Q: The target is a YdhG-like domain-containing protein, with this sequence: MGKQGPMPSFETIDDYIAHQPKPVQAVLQELRTIIKEAAPDTVEVLNYKVPAFTLVPGGKRDQQIMMAGYAKFVGFYPFPTVMTAFKEELTGYKTGKGSVQFPLDKPLPKDLIKRMVIYRHQEILKNWKSGLKTE

The starting nanobody, numbered sequentially along its chain, is: QVQLQESGGGLVQAGGSLRLSCAASGRTFSIYAMGWFRQAPGTEREFVAAIGKIIGSTYYADSVKGRFTISIDKAKNTVYLQMNSLKPEDTAVYYCAAATVSGRRGSTTYWGQGTQVTVSS

In silico complex, binder last:
């Protein structure tokens, strides 16, 4: 049974994280750090819903990577095409079309996460060059 | 507006190397990627290499992979193309391009004037 009503709004990713349970806070901070190591110049955005990391200045949701805290896991949202590309390496995690769940009681797969972030950025570059060819 | 200024083209013998530079000026904060394209006489312009400004991921055409290296100096908004093991087939006008945000599907692409690279046998 789901809850009714609007999600709380937050002004910053720090505020969002602070409102999570303590174990979730620690994993979210670690995931945030890993994403920023892969994308040092990313801009963190929060539109009172969930944390996102831009891969393009001013980029919209299809040019963002997201994360979210839940009671027993942290969600990582690298985009559906990335989930397909890394399907074999994601065996052993619970996944959705554009998401993977990281349990709170296991180490984050740092190298895998970085490679997924980099892969998504390469897709954006590939789309740019392909658009120019179709002129 | 973004302006692009290329330099480093010239004449070189096969097997040699050149380093192209492209400095961006103007509204550079909106640039998310820079790259190189080339056009030989009688052919269509073709992609050579691209680099992302935020992550620094690179992407290369198969024809140059392993021989060319793209890099960026973010502080100077300058992209470089190191071209090694040059072949006569690499002879072309090389154009710098910058991708800027203009919506989900459309990026506005700015082009430099081009710099001639000639590889002699």
């Amino acid at each position: 049974m789901g809850k009714q009503g609007p999600m709380p709004s937050f002004e910053t990713i720090d505020d969002y994280i602070a409102h999570q349970p303590k174990p979730v806070q620690a994993v979210l901070q670690e995931l945030r750090t890993i994403i920023k190591e892969a994308a040092p110049d990313t801009v963190e955005v929060l539109n009172y819903k969930v944390p996102a990391f831009t891969l393009v200045p001013g980029g919209k949701r299809d040019q963002q990577i997201m994360m979210a805290g839940y009671a027993k896991f942290v969600g990582f949202y690298p985009f559906p095409t990335v989930m397909t590309a890394f399907k074999e390496e994601l065996t052993g995690y619970k996944t959705g079309k554009g998401s993977v769940q990281f349990p709170l009681d296991k180490p984050l797969p740092k190298d895998l996460i970085k490679r997924m972030v980099i892969y998504r950025h390469q897709e954006i570059l590939k789309n740019w060059k392909s658009g120019l060819k179709t002129e | 507006q973004v302006q692009l200024q290329e330099s480093g083209g010239g004449l070189v013998q096969a097997g040699g190397s050149l380093r192209l530079s492209c400095a961006a000026s103007g509204r550079t904060f909106s640039i998310y990627a820079m790259g190189w394209f080339r056009q030989a006489p009688g052919t269509e312009r073709e992609f050579v290499a691209a680099i992302g400004k935020i992550i620094g991921s690179t992407y290369y055409a198969d024809s140059v992979k392993g021989r060319f290296t793209i890099s960026i100096d973010k502080a100077k908004n300058t992209v470089y193309l190191q071209m090694n093991s040059l072949k006569p087939e690499d002879t072309a006008v090389y154009y710098c391009a910058a991708a800027t945000v203009s919506g989900r599907r459309g990026s506005t692409t700015y082009w430099g004037q081009g710099t001639q690279v000639t590889v002699s046998s």

A: All structures and outcomes here are computed predictions, not experimental measurements.

Q: What does A97V in the binder's CDR3 do?

A: The variant is expected to be a much weaker binder. A97 rests against target W128, and with valine no reliable complex emerges. The extra bulk may not fit in this setting. The start remains the parent sequence, the best design so far.

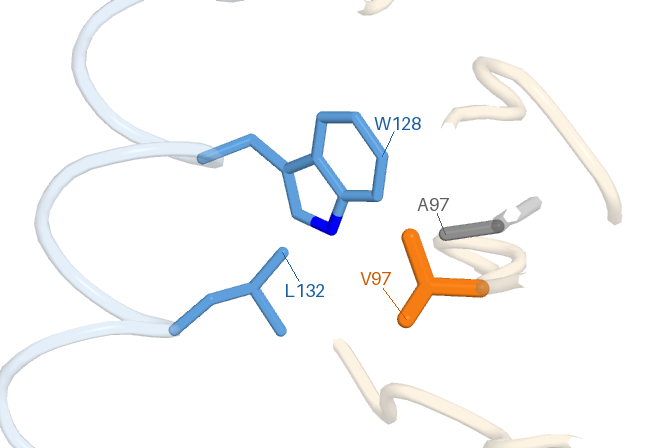
Binder swap A97V near target W128 and L132, with the old side chain gray, the new one orange and target residues blue. In every panel, a dashed line is a polar contact in that particular model; only those that persist from model to model count as bonds in the text.

Q: How about Y32W in CDR1?

A: This swap is computed to be favorable and enters the parent sequence. Tyrosine lies against target V56, P57 and I124. Tryptophan keeps those contacts and also reaches target W128, although binder V101 loses target V56. The broader ring probably covers this hydrophobic patch better.

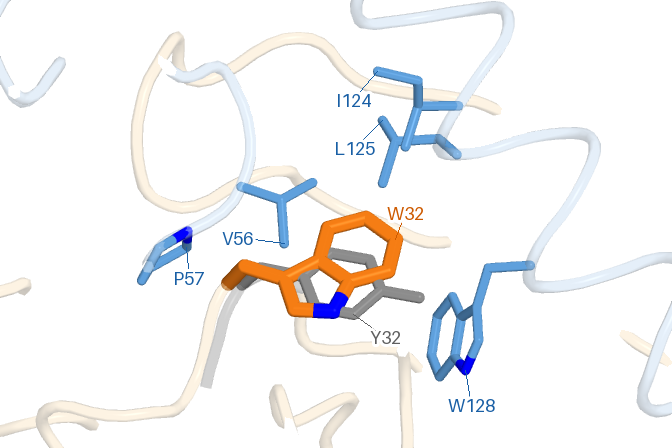
Y32W with target V56, P57, I124, L125 and W128.

Q: What happens with W32F, K53R in CDR2 and A99P in CDR3 together?

A: They are computed to be strongly unfavorable, so the parent sequence stays. In it, W32 covers the hydrophobic patch, K53 grazes target D41 and A99 meets target W128. The variant cannot be placed with confidence. A smaller ring or a proline-constrained loop could be responsible, but this step cannot separate the swaps.

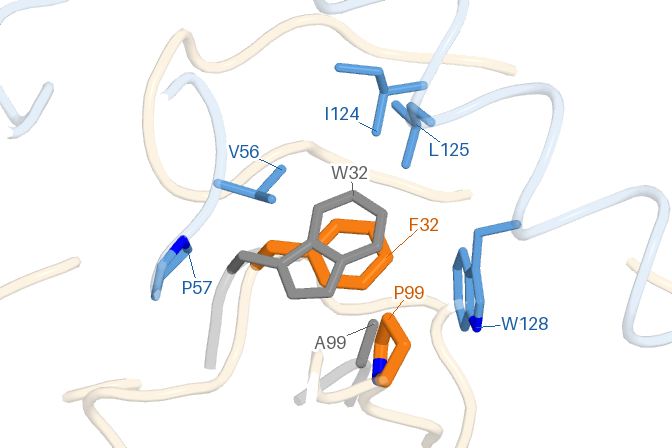
W32F and A99P near target V56, P57, I124 and W128.

Q: And S57V and Y59L in CDR2, combined with A97V?

A: This design is expected to be a stronger binder and becomes the parent sequence. S57 touches target Q122, and valine adds H121. Y59 lies along target K126 and K129, whereas leucine meets Q122, L125 and K126. Position 97 stays against target W128. The aliphatic side chains plausibly suit the exposed face of the target helix, though no single swap can take the credit. A97V, harmful in the starting design, is tolerated in these surroundings.

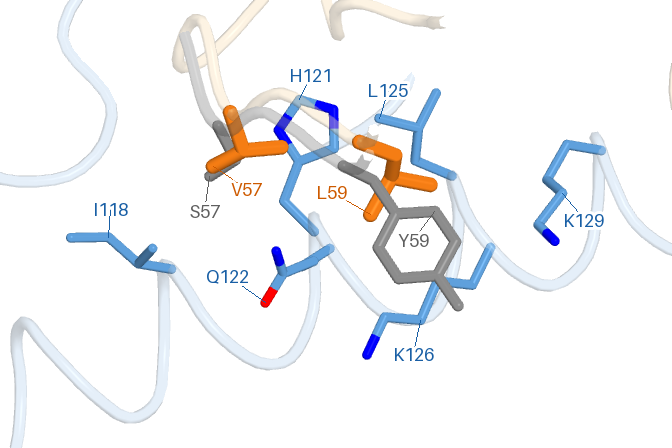
S57V and Y59L beside target H121, Q122, L125, K126 and K129.

Q: What comes of G52S, V57I and L59G, all in CDR2?

A: A weaker binder is expected, and the parent sequence is kept. Serine only skims target L125, where glycine skimmed both H121 and L125. Isoleucine adds target L125, but G59 gives up leucine's hold on L125 and K126 and scarcely reaches Q122. The binder shifts, and its W32 leaves target I124 and W128. Removing the leucine may take away a support for the whole arrangement.

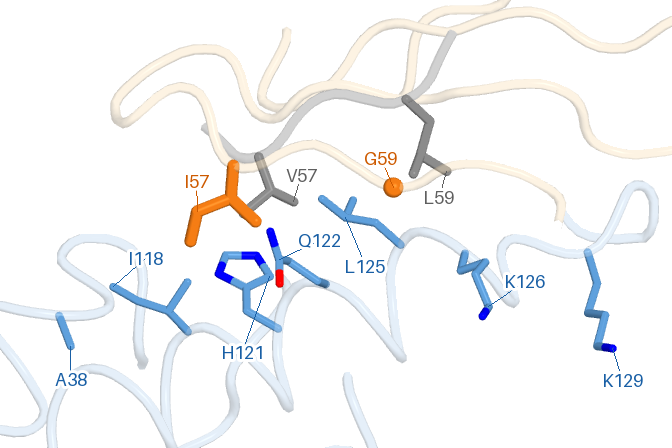
V57I and L59G near target H121, Q122, L125 and K126.

Q: Staying in CDR2, how do G52F, I54W and V57D fare?

A: The set is computed to be highly unfavorable and is dropped. In the parent sequence, G52 is near target H121 and L125, I54 touches D41, P57 and H121, and V57 touches H121 and Q122. The variant has no dependable docking. Crowding or a charge in place of valine might explain that, but the swaps are not isolated.

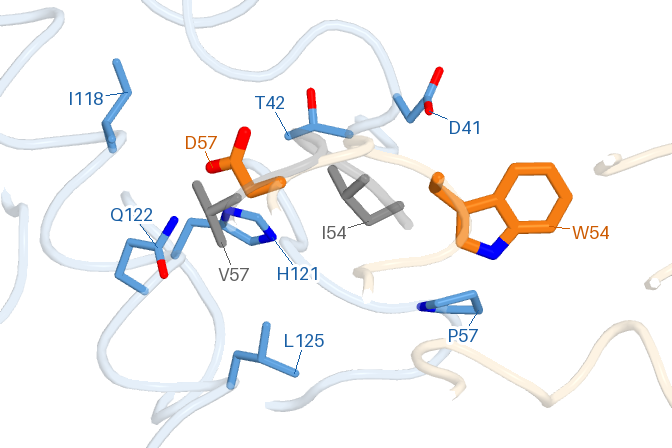
I54W and V57D near target D41, P57, H121 and Q122.

Q: What about A99V alone?

A: It is computed to be unfavorable, leaving the parent sequence as it is. Valine touches target W128 just as alanine does, but binder A33 loses W128, binder I54 loses target H121 and binder W111 loses target L132. The branched side chain seems to hold its neighbors away from the target.

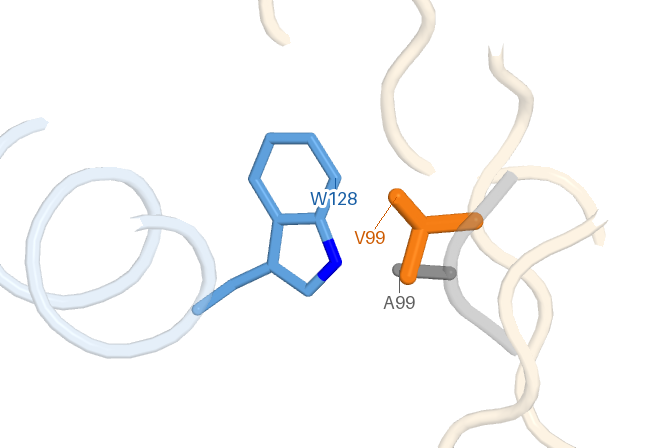
A99V beside target W128.

Q: What follows from G52F with T109N in CDR3?

A: The pair is expected to make a stronger binder, and both swaps are carried forward. Glycine hardly reaches target H121 and L125, while phenylalanine nestles among L55, V56, H121, I124 and L125, apparently filling a vacant, largely hydrophobic hollow. Asparagine keeps threonine's hydrogen bond to target W128 and its contact with L132, and adds a hydrogen bond to E135. Either swap, or both, could supply the gain.

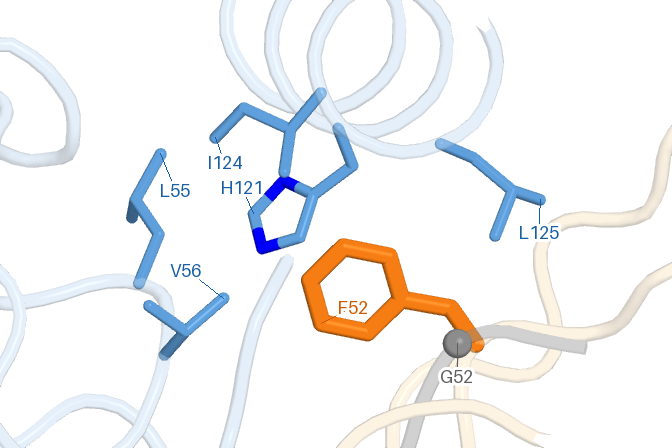
G52F among target L55, V56, H121, I124 and L125.

Q: How does the design respond to I51V and I55V in CDR2, plus V97M?

A: It is expected to be a far weaker binder, so none is kept. Beforehand, I51 brushes target L125, I55 rests on A39 and H121, and V97 sits against W128 and L132. Afterwards, the binding mode is uncertain. Shortening the isoleucines may loosen CDR2, or methionine may be too long for its space.

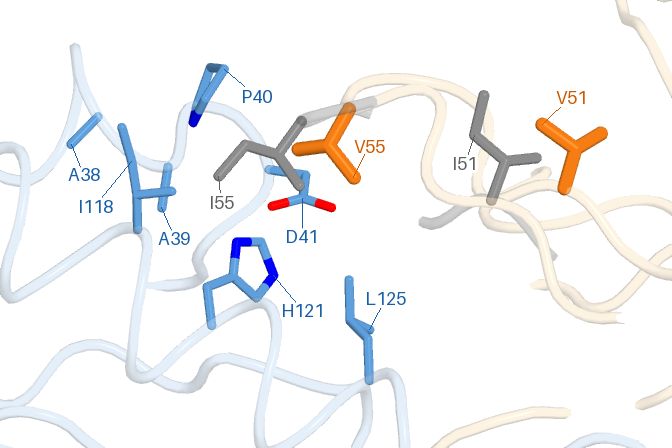
I55V and I51V near target A39, H121 and L125.

Q: And V97S by itself?

A: This is computed to be very unfavorable, and valine stays. Its contacts with target W128 and L132 give way to a complex that cannot be modelled reliably. A polar hydroxyl is probably a poor partner for those hydrophobic side chains.

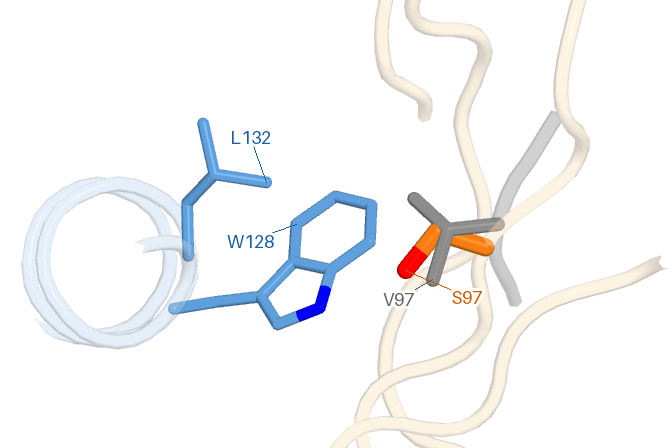
V97S near target W128 and L132.

Q: What is the effect of G35Q in CDR1 with V57I?

A: A much weaker binder is expected, and the parent sequence holds. G35 lies just within reach of target W128, and V57 meets H121 and Q122, but the variant finds no convincing placement. Since an earlier design with I57 still docks, glutamine crowding W128 is the likelier cause, though it is not tested alone.

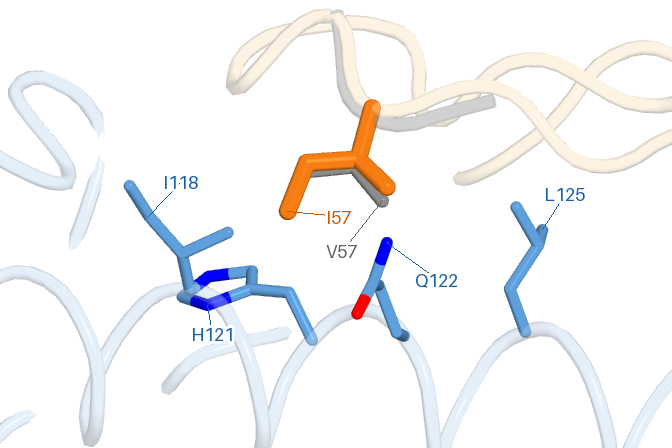
V57I laid onto the earlier design's pose, near target H121, Q122 and L125.

Q: What does F52Y change?

A: It is computed to be about neutral, so phenylalanine remains. Tyrosine keeps the ring against target H121, I124 and L125 and forms a hydrogen bond to the backbone of target L55, but loses the packing with L55 and V56. The polar gain and nonpolar loss may roughly cancel.

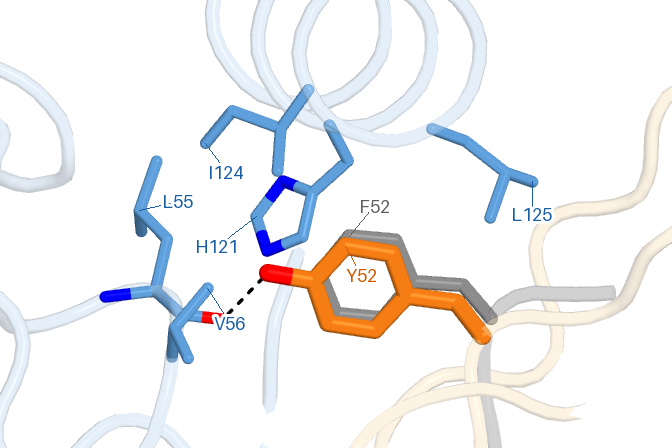
F52Y among target L55, V56, H121, I124 and L125.

Q: How does T58I in CDR2 turn out?

A: The swap is computed to be favorable and joins the parent sequence. Threonine makes only glancing contact with target Q122 and L125, and isoleucine only with L125. These contacts do not explain the improvement.

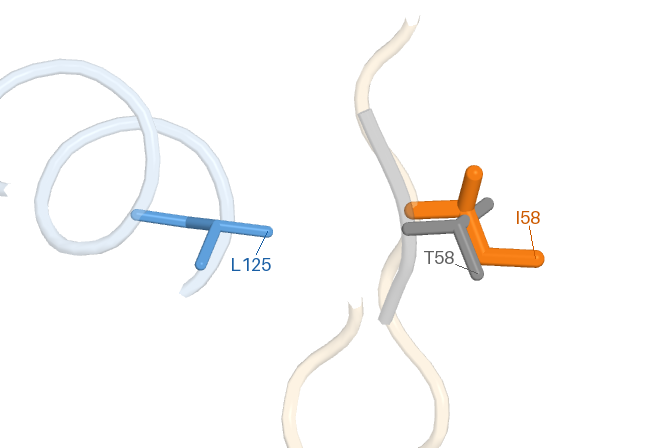
T58I near target L125.

Q: What about L59Y together with N109A?

A: That combination is expected to be a much weaker binder and is set aside. L59 lies along target L125, K126 and K129, while N109 hydrogen-bonds to W128 and E135. With both replaced, no trustworthy complex forms. Alanine cannot make those bonds, and tyrosine may fit the helix less well, but their effects are mixed here.

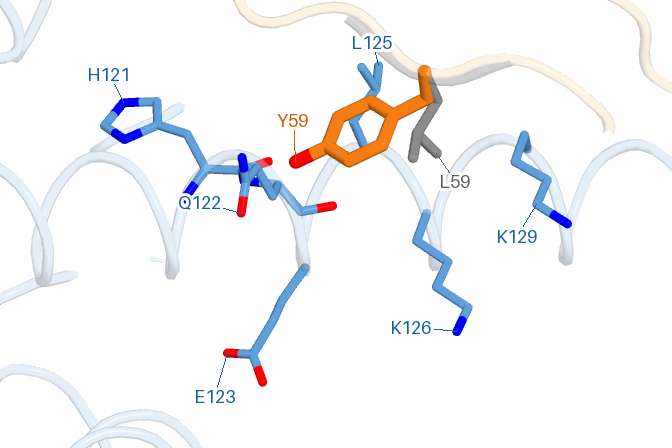
L59Y laid onto the earlier design's pose, near target L125, K126 and K129.

Q: And W32L?

A: It is computed to be strongly unfavorable, so tryptophan is retained. The ring spans target V56, P57, I124 and W128, and with leucine the binder's position becomes uncertain. Hydrophobicity alone seems insufficient, as the patch probably needs a broad, flat side chain.

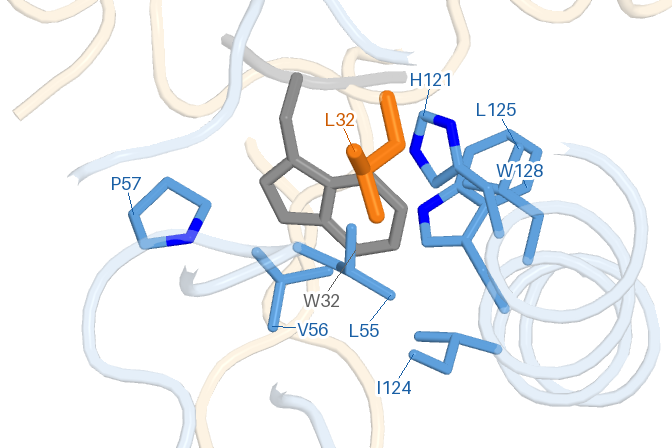
W32L near target V56, P57, I124 and W128.

Q: What does N109A do on its own?

A: Expect a far weaker binder, with the parent sequence unchanged. Alanine removes the amide that bonds to target W128 and E135 beside L132, and the docking is no longer reliable. Threonine also bonds to W128 in earlier designs, so a hydrogen-bonding side chain appears important here. This swap could by itself account for the result of its pairing with L59Y.

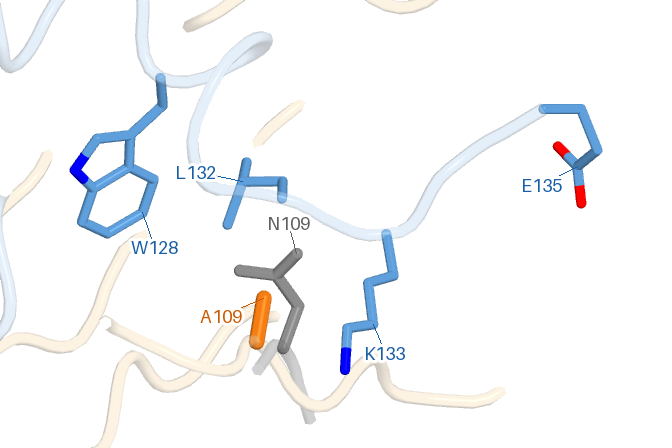
N109A near target W128, L132 and E135.

Q: How do W32T, A50I in CDR2 and L59K fare together?

A: They are computed to be very unfavorable and are not carried forward. The variant has no well-defined placement. Threonine cannot cover W32's patch, isoleucine adds bulk where A50 meets target L125 and W128, and lysine puts a positive charge where L59 meets target K126 and K129. Any of these could contribute.

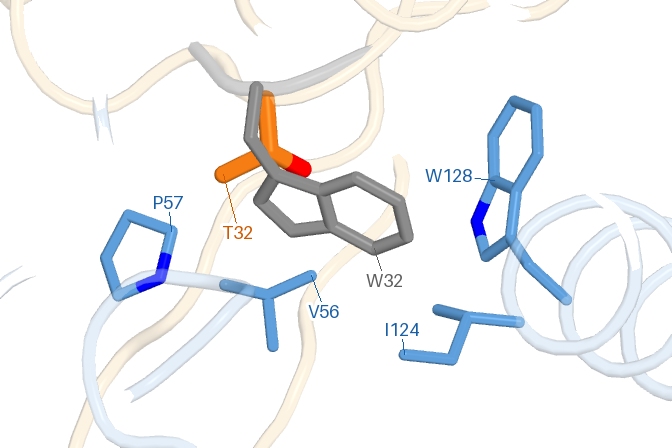
W32T laid onto the earlier design's pose, near target V56, P57, I124 and W128.

Q: What happens with F52H?

A: The variant is expected to be a much weaker binder, and F52 stays. Histidine hydrogen-bonds to the backbone of target L55 and still touches H121, but loses phenylalanine's contacts with V56, I124 and L125. Tyrosine makes a bond to the same backbone while keeping I124 and L125, which suggests that filling the hollow matters more than the bond.

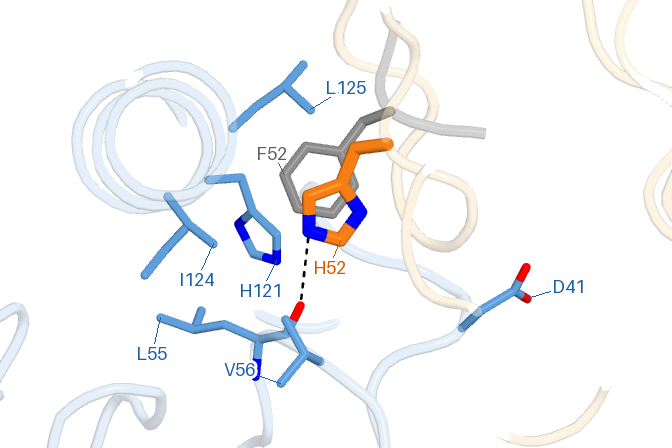
F52H among target L55, V56, H121, I124 and L125.

Q: Which design is best overall?

A: The one reached at the T58I step, which is expected to be a far stronger binder than the start and has a confidently predicted interface. It carries Y32W, G52F, S57V, T58I, Y59L, A97V and T109N: QVQLQESGGGLVQAGGSLRLSCAASGRTFSIWAMGWFRQAPGTEREFVAAIFKIIGVILYADSVKGRFTISIDKAKNTVYLQMNSLKPEDTAVYYCVAATVSGRRGSTNYWGQGTQVTVSS

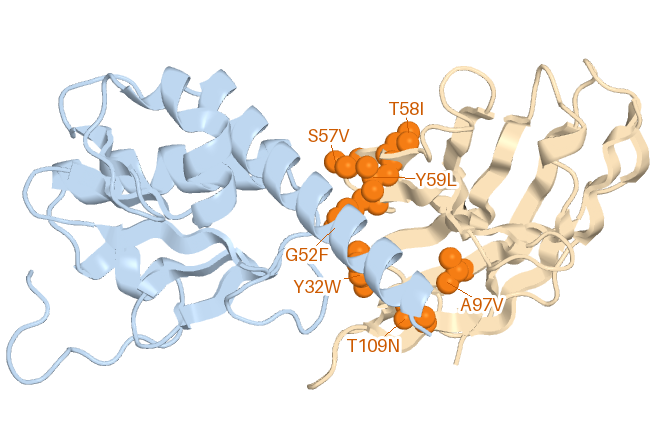
The final complex, with the target pale blue, the binder pale orange and side chains that differ from the start as orange spheres.

Q: What does this target want from a binder?

A: The predictions favor hydrophobic coverage of the target's helical surface from H121 to L132 and of its neighboring loop at V56 and P57. Large aromatics carry the center: tryptophan at binder position 32 reaches from that loop to target W128, and phenylalanine or tyrosine at 52 fills the hollow beside target H121, I124 and L125. Valine at 57 and leucine at 59 follow the helix, and isoleucine is preferred at 58 for reasons the contacts leave open.

Around target W128, the predictions favor compact nonpolar side chains, with alanine at binder position 99 and, depending on the surrounding sequence, valine at 97. Position 109 calls for hydrogen bonding, with asparagine reaching target W128 and E135. They disfavor a small nonaromatic side chain at 32, histidine at 52, serine at 97, extra bulk at 99 and alanine at 109. Added bulk at 35 or 50 and charges at 57 or 59 also look risky, though that evidence comes only from combined swaps.